Client: A tryptophan stands out among the leucines and isoleucines in the strands of this site on YopX, an uncharacterized SPbeta prophage protein from Bacillus subtilis. I have a 72-residue minibinder for it.

The target sequence is: MNTAYRVWDGEQMHYWDDEGLSLIIKSNGDWTLKRLYTDVLVPVVDSTNRNAALMWGAKVRGKFIYDRSIVKITSDDKESSDVCEVKFSDGVFQVDVSKISADYDVTAVGWVEYATIEVIGDVYQNPELLEGVK

The starting binder is: MARTVTVQLGDETATAPADEDLAVIVAELAREAGPSNRVIVDYSDPDVELPAEILINGRLYPIRRADDADDN

A model of the two together, with the target as the first chain:
């Protein structure tokens, strides 16, 4: 069983399934990401870097969804869409569907059965996607 | 006095110099280990601070000290 994660190092994103990664986590929540080069683990970034972020992920309906992904949500009738941030909170990945649903606002990603959810970026690499939708 | 660490993962055990990176030792054992992810470490120096867990290619390994692994 795999635990999905990714780490923004301030310049690029590293994924749990990239070659040679090890993530070391202390009991106080501090973390260090290292990569194996030949026979040496080389530090990439750690939690003391204020520009870095560790993001948990999970497989939802056959796709990996991460904390702070940016998704496009399109209603089944294709009459409504929205662009929003996925947030990991209360043990679940959540999106605000209030613009495509009359009945719901913040909903778990796995419960959105009557809309398409497409990952289009993340807040670190694509902050412009949340500033406006054409 | 030589400082060592003994690391146990499932049925696999290794002893290494204490200055070797624990993540390397766990990764090497993981290639041979079966389904277990339970890592038990015993440093000859009891003052060595342990991480709580290590993830290797997404697989999570909780780290326990040998004396803390006993049922209290």

How do they fit together?

Consultant: The complexes are all predicted, and every effect on binding is judged from those models rather than measured. The binder's fourth strand and the following loop form backbone hydrogen bonds with target Ile25, Leu23, Leu21 and Thr3. Elsewhere, binder Asp21 makes a salt bridge with target Lys34, and binder Asp21 and Val24 both rest against target Leu41. This is our first working design, and each mutant is compared with the working design of the moment.

Client: What happens on changing binder leucine 55 to methionine?

Consultant: Leu55, in the fourth strand, nestles among target Thr3, Tyr5, Leu23 and Ile25, and its backbone bonds to that of Leu23. The mutant is predicted to bind far worse. No reliable pose emerges, so I can't describe new contacts. Methionine is also hydrophobic, but its longer, unbranched chain may fit this patch poorly.

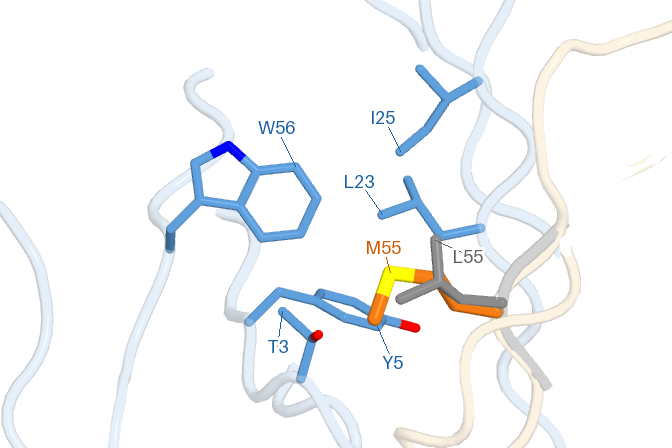
Leucine 55 to methionine, with the old side chain in gray, the new one in orange, and target Thr3, Tyr5, Leu23, Ile25 and Trp56 in blue. Here and below, any dashes link polar atoms that lie close in one sampled model; the description keeps to bonds found in a majority of the models.

Client: And leucine 55 to histidine?

Consultant: This replaces the same leucine in the same cluster, and predicted binding is about unchanged, so Leu55 stays. His55 keeps the backbone bond and the contacts with target Thr3, Tyr5 and Leu23, exchanging Ile25 for Trp56. Binder Asn57 gains a hydrogen bond to target Gly20, but binder Val24 and Ala52 lose packing, and binder Glu28 nears the similarly charged target Asp39. The flat ring seems to fit, and these shifts may cancel out.

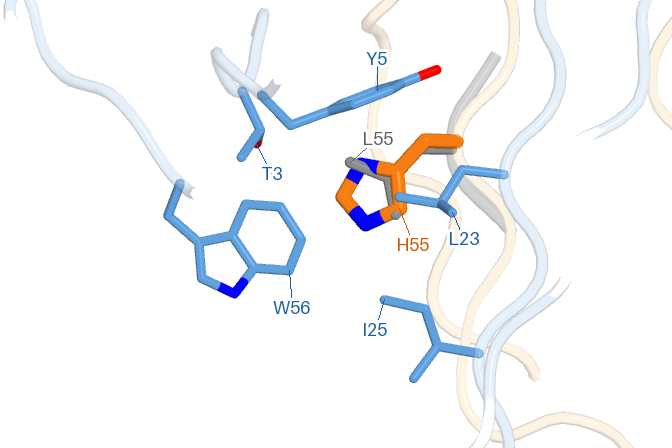
Leucine 55 to histidine, shown with target Thr3, Tyr5, Leu23, Ile25 and Trp56.

Client: What about alanine 52 to isoleucine, earlier in that binder strand?

Consultant: Ala52 pairs with the backbone of target Ile25 and lies against Lys26 and Ser27. The substitution is computed to be roughly neutral and isn't kept. Ile52 retains those contacts and adds packing with target Ile25, which binder Leu55 gives up, while binder Asn57 bonds to the backbone of target Trp16. The extra bulk may simply redistribute contact.

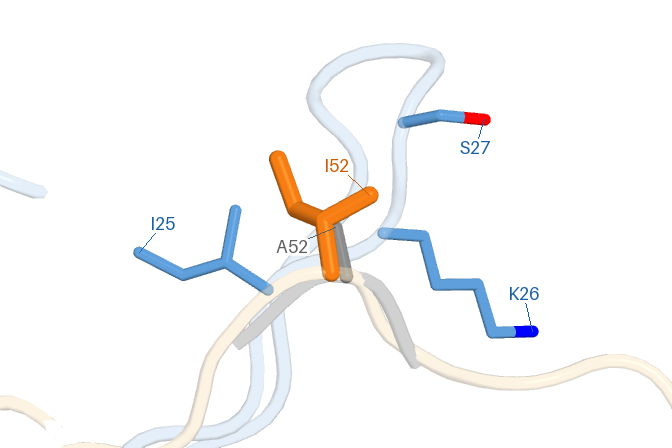
Alanine 52 to isoleucine, beside target Ile25, Lys26 and Ser27.

Client: How does leucine 55 to asparagine fare?

Consultant: It removes the leucine that meets target Thr3, Tyr5, Leu23 and Ile25, and the result is a large predicted loss. The binder can't be placed with confidence. Asparagine is close to leucine in size, but its amide is probably costly to bury here. Given methionine and histidine, I infer that both shape and polarity matter.

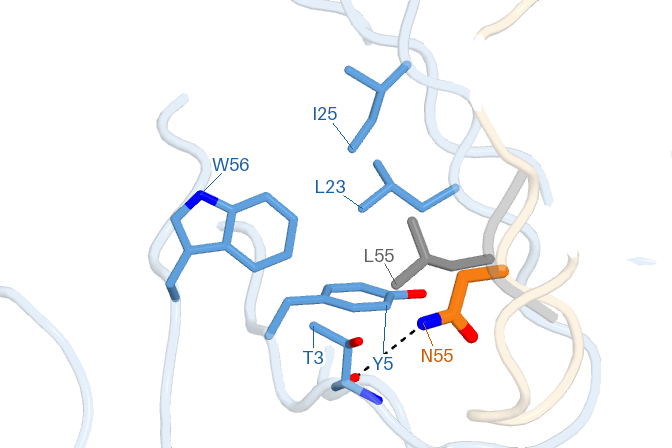
Leucine 55 to asparagine, with target Thr3, Tyr5, Leu23, Ile25 and Trp56 drawn.

Client: Suppose we change binder glutamate 53 to glycine.

Consultant: Glu53, also in the fourth strand, both leans on target Ile25 and hydrogen-bonds to it, backbone to backbone. Predicted binding is weaker with glycine. The bond survives, but neither this position nor binder Leu55 now packs against Ile25, and binder Glu28 approaches target Asp39. Glycine probably leaves Ile25 less covered and makes the strand floppier.

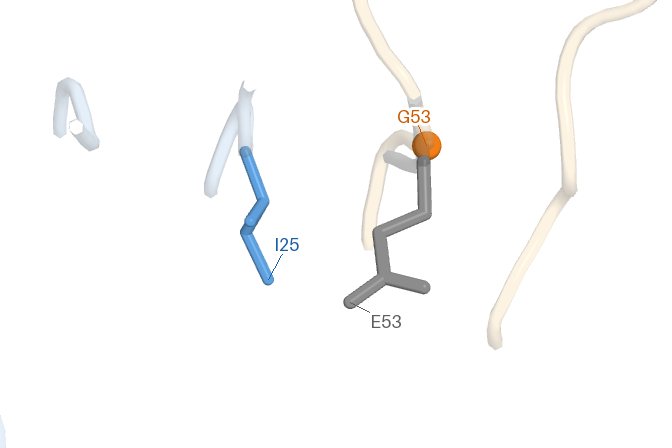
Glutamate 53 to glycine, next to target Ile25.

Client: What of glutamate 53 to isoleucine together with glycine 58 to phenylalanine?

Consultant: Binder Glu53 sits against target Ile25, while Gly58, in the loop after the strand, makes a backbone bond with target Thr3. The pair is computed to be strongly unfavorable. There is no trustworthy complex to inspect. A phenyl ring might crowd the loop, but this mutant can't tell us which substitution is responsible.

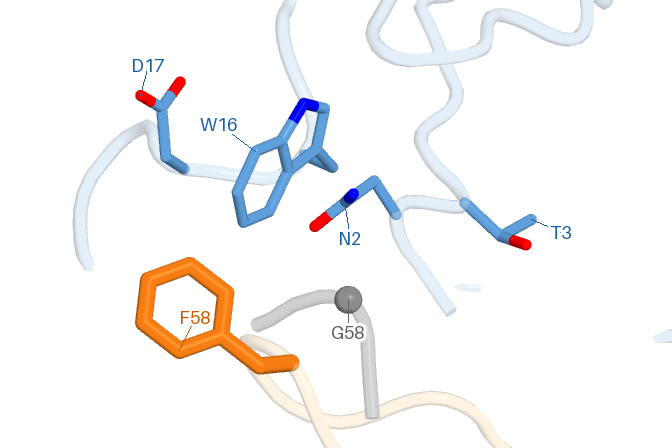
Glycine 58 to phenylalanine, with target Asn2, Thr3, Trp16 and Asp17.

Client: And binder isoleucine 54 to valine?

Consultant: Ile54 extends from the fourth strand onto target Ile24. With valine, predicted binding is much weaker, and the pose becomes uncertain. Valine suits strands well and is only one carbon smaller, so the likeliest inference is that isoleucine's extra reach matters, either against Ile24 or within the binder.

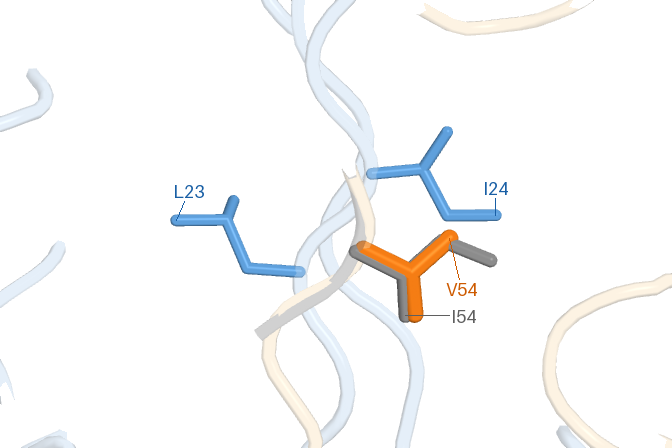
Isoleucine 54 to valine, alongside target Leu23 and Ile24.

Client: What does glycine 58 to leucine do?

Consultant: Binder Gly58 meets target Thr3 through its backbone alone. Leucine brings a large predicted loss, leaving no dependable placement for the binder. The loop may need a conformation that glycine adopts easily, or there may be little room for a side chain.

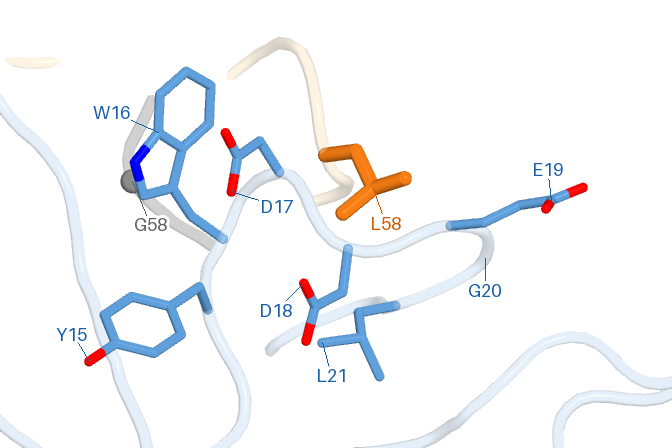
Glycine 58 to leucine, with the old binder overlaid on the new pose and target Tyr15 through Leu21 drawn.

Client: How about glutamate 53 to proline?

Consultant: Binder Glu53 is part of the backbone pairing with target Ile25, and also rests on that residue. This mutant is predicted to bind far worse. No convincing pose results, but chemistry suggests a reason: proline lacks a backbone amide hydrogen and tends to distort paired strands. The starting sequence is still the working design.

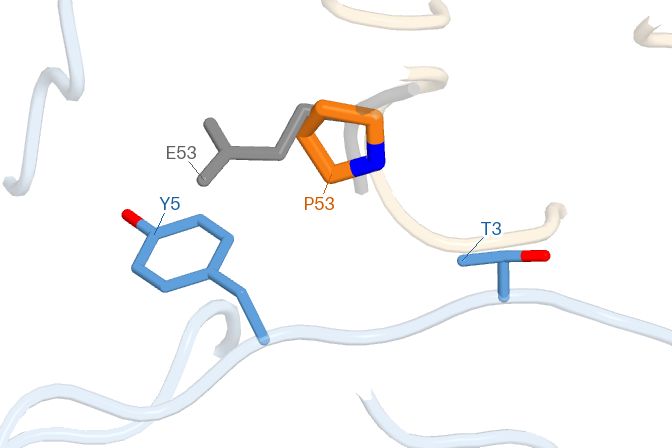
Glutamate 53 to proline, with the old binder overlaid on the new pose and target Thr3 and Tyr5 drawn.

Client: And asparagine 57 to glycine?

Consultant: Asn57, in the binder loop after the fourth strand, forms a backbone hydrogen bond with target Leu21. Here there is a predicted gain, and Gly57 enters the working design. Glycine makes the same bond, so the contacts don't explain the difference. Perhaps it lets the loop turn with less strain.

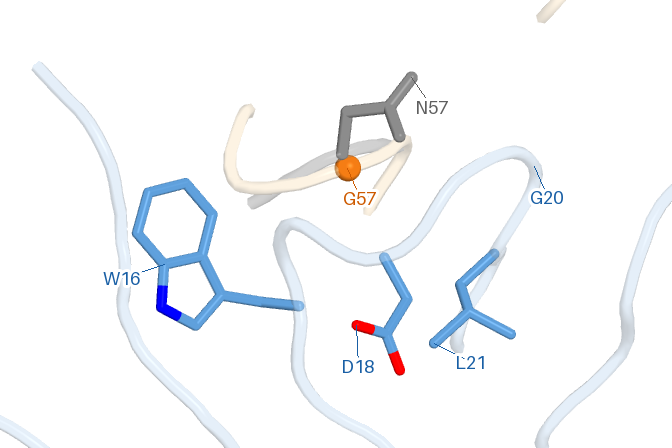
Asparagine 57 to glycine, near target Trp16, Asp18, Gly20 and Leu21.

Client: What follows from changing binder alanine 23 to tyrosine?

Consultant: Ala23, in the first helix, only grazes target Leu41. Tyrosine is computed to be highly unfavorable, so alanine stays. The modelled arrangement is too uncertain to give contacts, though I suspect the ring is too large for the space between helix and target.

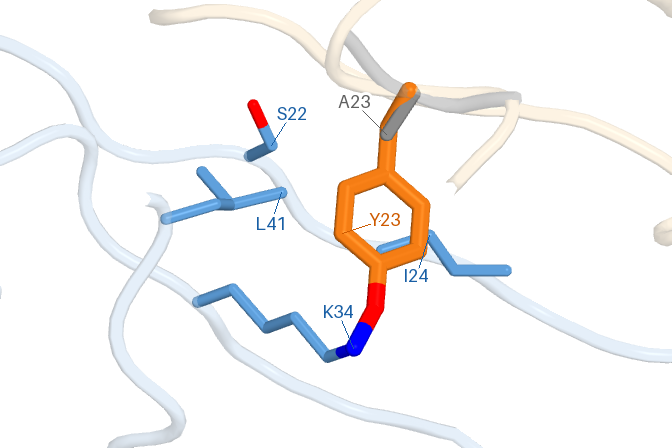
Alanine 23 to tyrosine, with target Ser22, Ile24, Lys34 and Leu41.

Client: What about leucine 50 to proline?

Consultant: Leu50 lies in the binder loop leading into the fourth strand and has no consistent contact with the target. Predicted binding is slightly stronger, so Pro50 joins Gly57 in the working design. Proline makes no lasting contact either, and binder Leu55 loses its packing against target Ile25, neither of which accounts for a gain. A stiffer loop might help position the strand.

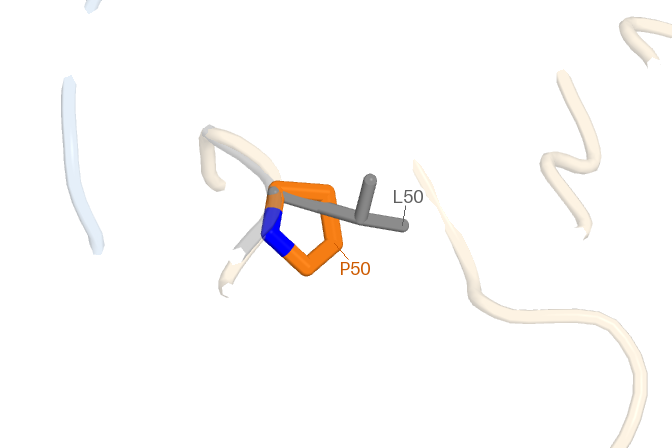
Leucine 50 to proline, with no target residue near enough to draw.

Client: Take glutamate 53 to alanine along with glycine 57 to asparagine. How does that compare?

Consultant: Binder Glu53 packs and pairs with target Ile25, and binder Gly57 pairs with target Leu21. The combination is predicted to bind worse and is set aside. Both backbone bonds persist. Ala53 loses the packing against Ile25 as binder Leu55 regains it, and Asn57 adds hydrogen bonds to the backbones of target Trp16 and Asp18. Undoing Gly57 is a plausible cause, given the earlier comparison, though it isn't isolated here. Added hydrogen bonds don't guarantee a predicted gain.

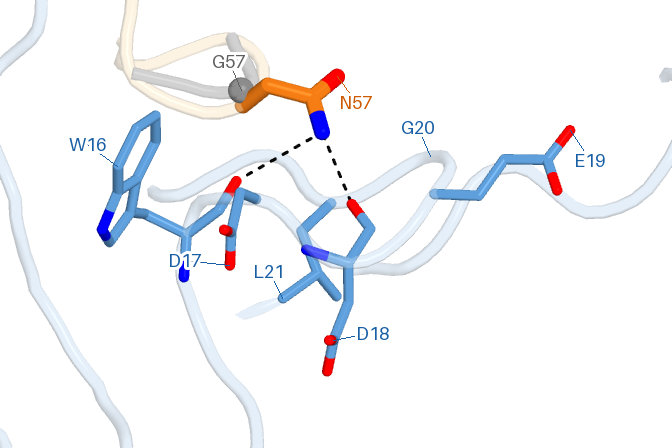
Glycine 57 to asparagine, beside target Trp16 through Leu21.

Client: And alanine 52 to tryptophan with glutamate 53 to phenylalanine?

Consultant: Both binder residues bond to the backbone of target Ile25, with Ala52 touching Lys26 and Ser27 and Glu53 touching Ile25. Together the substitutions give a predicted loss, and neither is kept. Those contacts remain, and binder Phe53 and Leu55 now reach target Trp56, while binder Glu28 comes close to target Asp39. Charge repulsion or the strain of fitting bulky rings may outweigh the new packing, but I can't assign the loss to either ring.

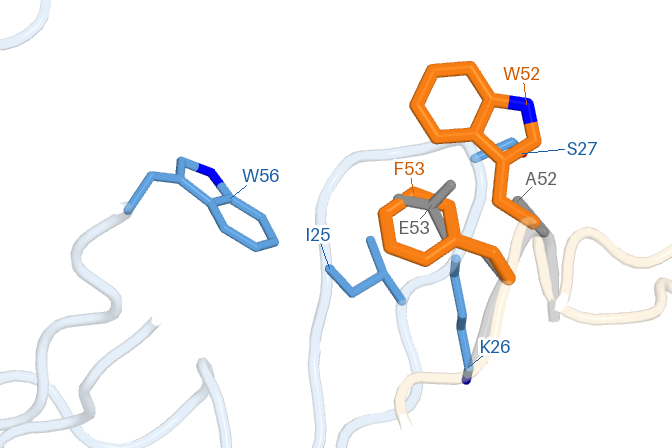
Alanine 52 to tryptophan and glutamate 53 to phenylalanine, with target Ile25, Lys26, Ser27 and Trp56.

Client: How does valine 24 to leucine with glutamate 53 to alanine fare?

Consultant: Val24, in the binder's first helix, rests on target Leu41, and binder Glu53 on target Ile25. This pair is computed to be favorable, and both pass into the working design. Leu24 lightly brushes target Leu36, Asp39 and Leu41, Ala53 keeps only the backbone bond, and binder Leu55 gains contact with target Trp56. Alanine may let the strand settle without glycine's looseness, or leucine may adjust how the helix sits. Neither appears alone, so the credit belongs to the pair.

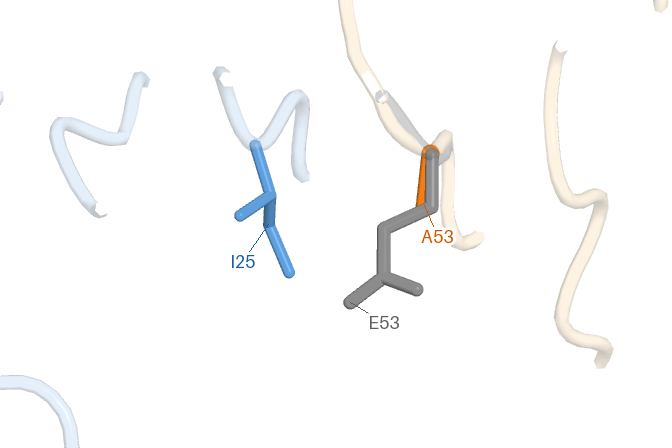
Glutamate 53 to alanine, next to target Ile25.

Client: What happens with binder leucine 24 to glutamate?

Consultant: Leu24 has just those glancing contacts with target Leu36, Asp39 and Leu41. Predicted binding is essentially level, and leucine stays. Glu24 lies against Leu41 and hydrogen-bonds to its backbone, while binder Asp21 loses its own packing there. That looks like an even trade at a position able to accept quite different side chains.

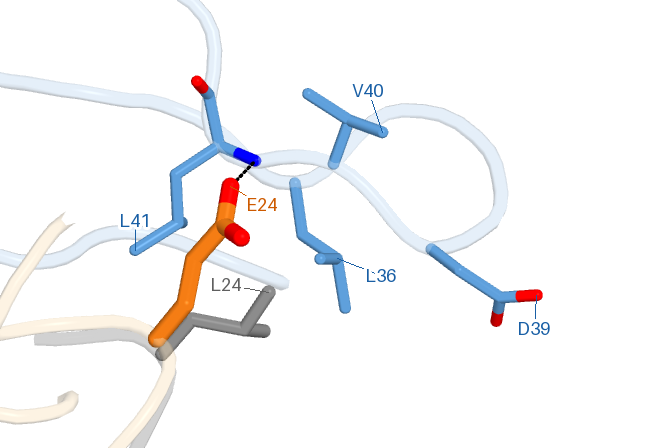
Leucine 24 to glutamate, with target Leu36, Asp39, Val40 and Leu41.

Client: And glycine 58 to glutamine?

Consultant: Binder Gly58 still has its backbone bond to target Thr3. The mutant is predicted to bind worse, so glycine remains. Gln58 hydrogen-bonds to Thr3 through its backbone and presses against target Thr3 and Trp16, while binder Leu55 loses Thr3 and regains target Ile25. A side chain here seems to disturb the seating of the loop and strand, which would also fit the leucine result.

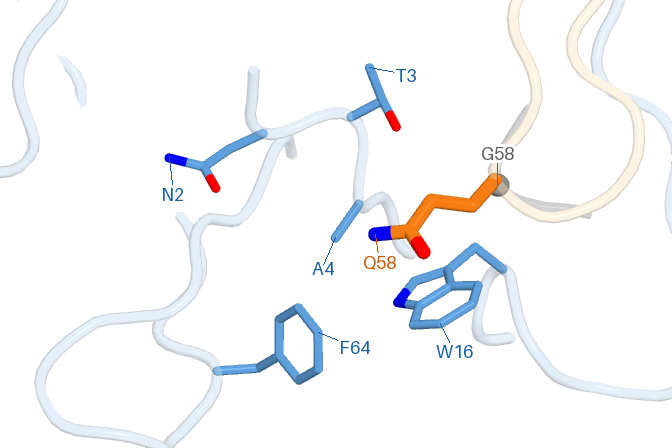
Glycine 58 to glutamine, among target Asn2, Thr3, Ala4, Trp16 and Phe64.

Client: Which design comes out best overall?

Consultant: The one carrying valine 24 to leucine, leucine 50 to proline, glutamate 53 to alanine and asparagine 57 to glycine. It is predicted to bind far better than the start, with a confidently modelled interface.

Its sequence is: MARTVTVQLGDETATAPADEDLALIVAELAREAGPSNRVIVDYSDPDVEPPAAILIGGRLYPIRRADDADDN

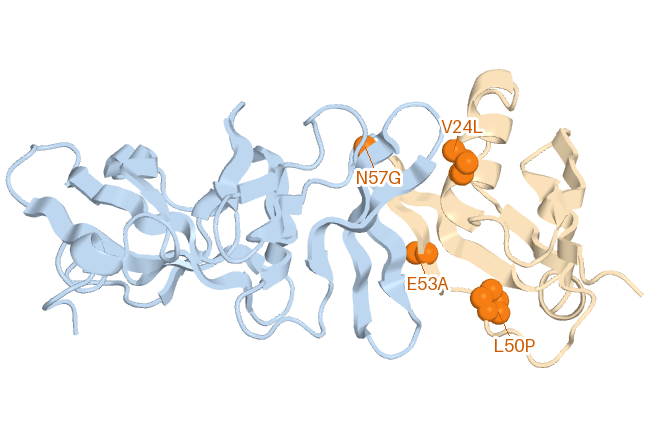
The whole final complex, with the target in pale blue, the binder in pale orange, and side chains that differ from the start as orange spheres.

Client: So what does this target want from a binder?

Consultant: The predictions favor a strand and loop that pair with the target's backbone: binder positions 52 and 53 with target Ile25, 55 with Leu23, 57 with Leu21, and 58 with Thr3. Well-fitted hydrophobic side chains support that pairing. Binder Ile54, Pro51 and Ala23 gather around target Ile24, and binder Leu55 sits among target Thr3, Tyr5, Leu23 and Trp56, where histidine is the only tolerated alternative among those tried. Binder Asp21 keeps its salt bridge to target Lys34, though no mutant tests it.

Elsewhere on the binder, they favor glycine at 57 and 58, a small residue at 23 and, slightly, proline at 50. Alanine is enough at 52, and serves at 53 when accompanied by leucine or glutamate at 24. They argue against glycine or proline at 53, shortening Ile54, methionine or asparagine at 55, bulk at 23 or 58, and aromatic rings at 52 and 53 together.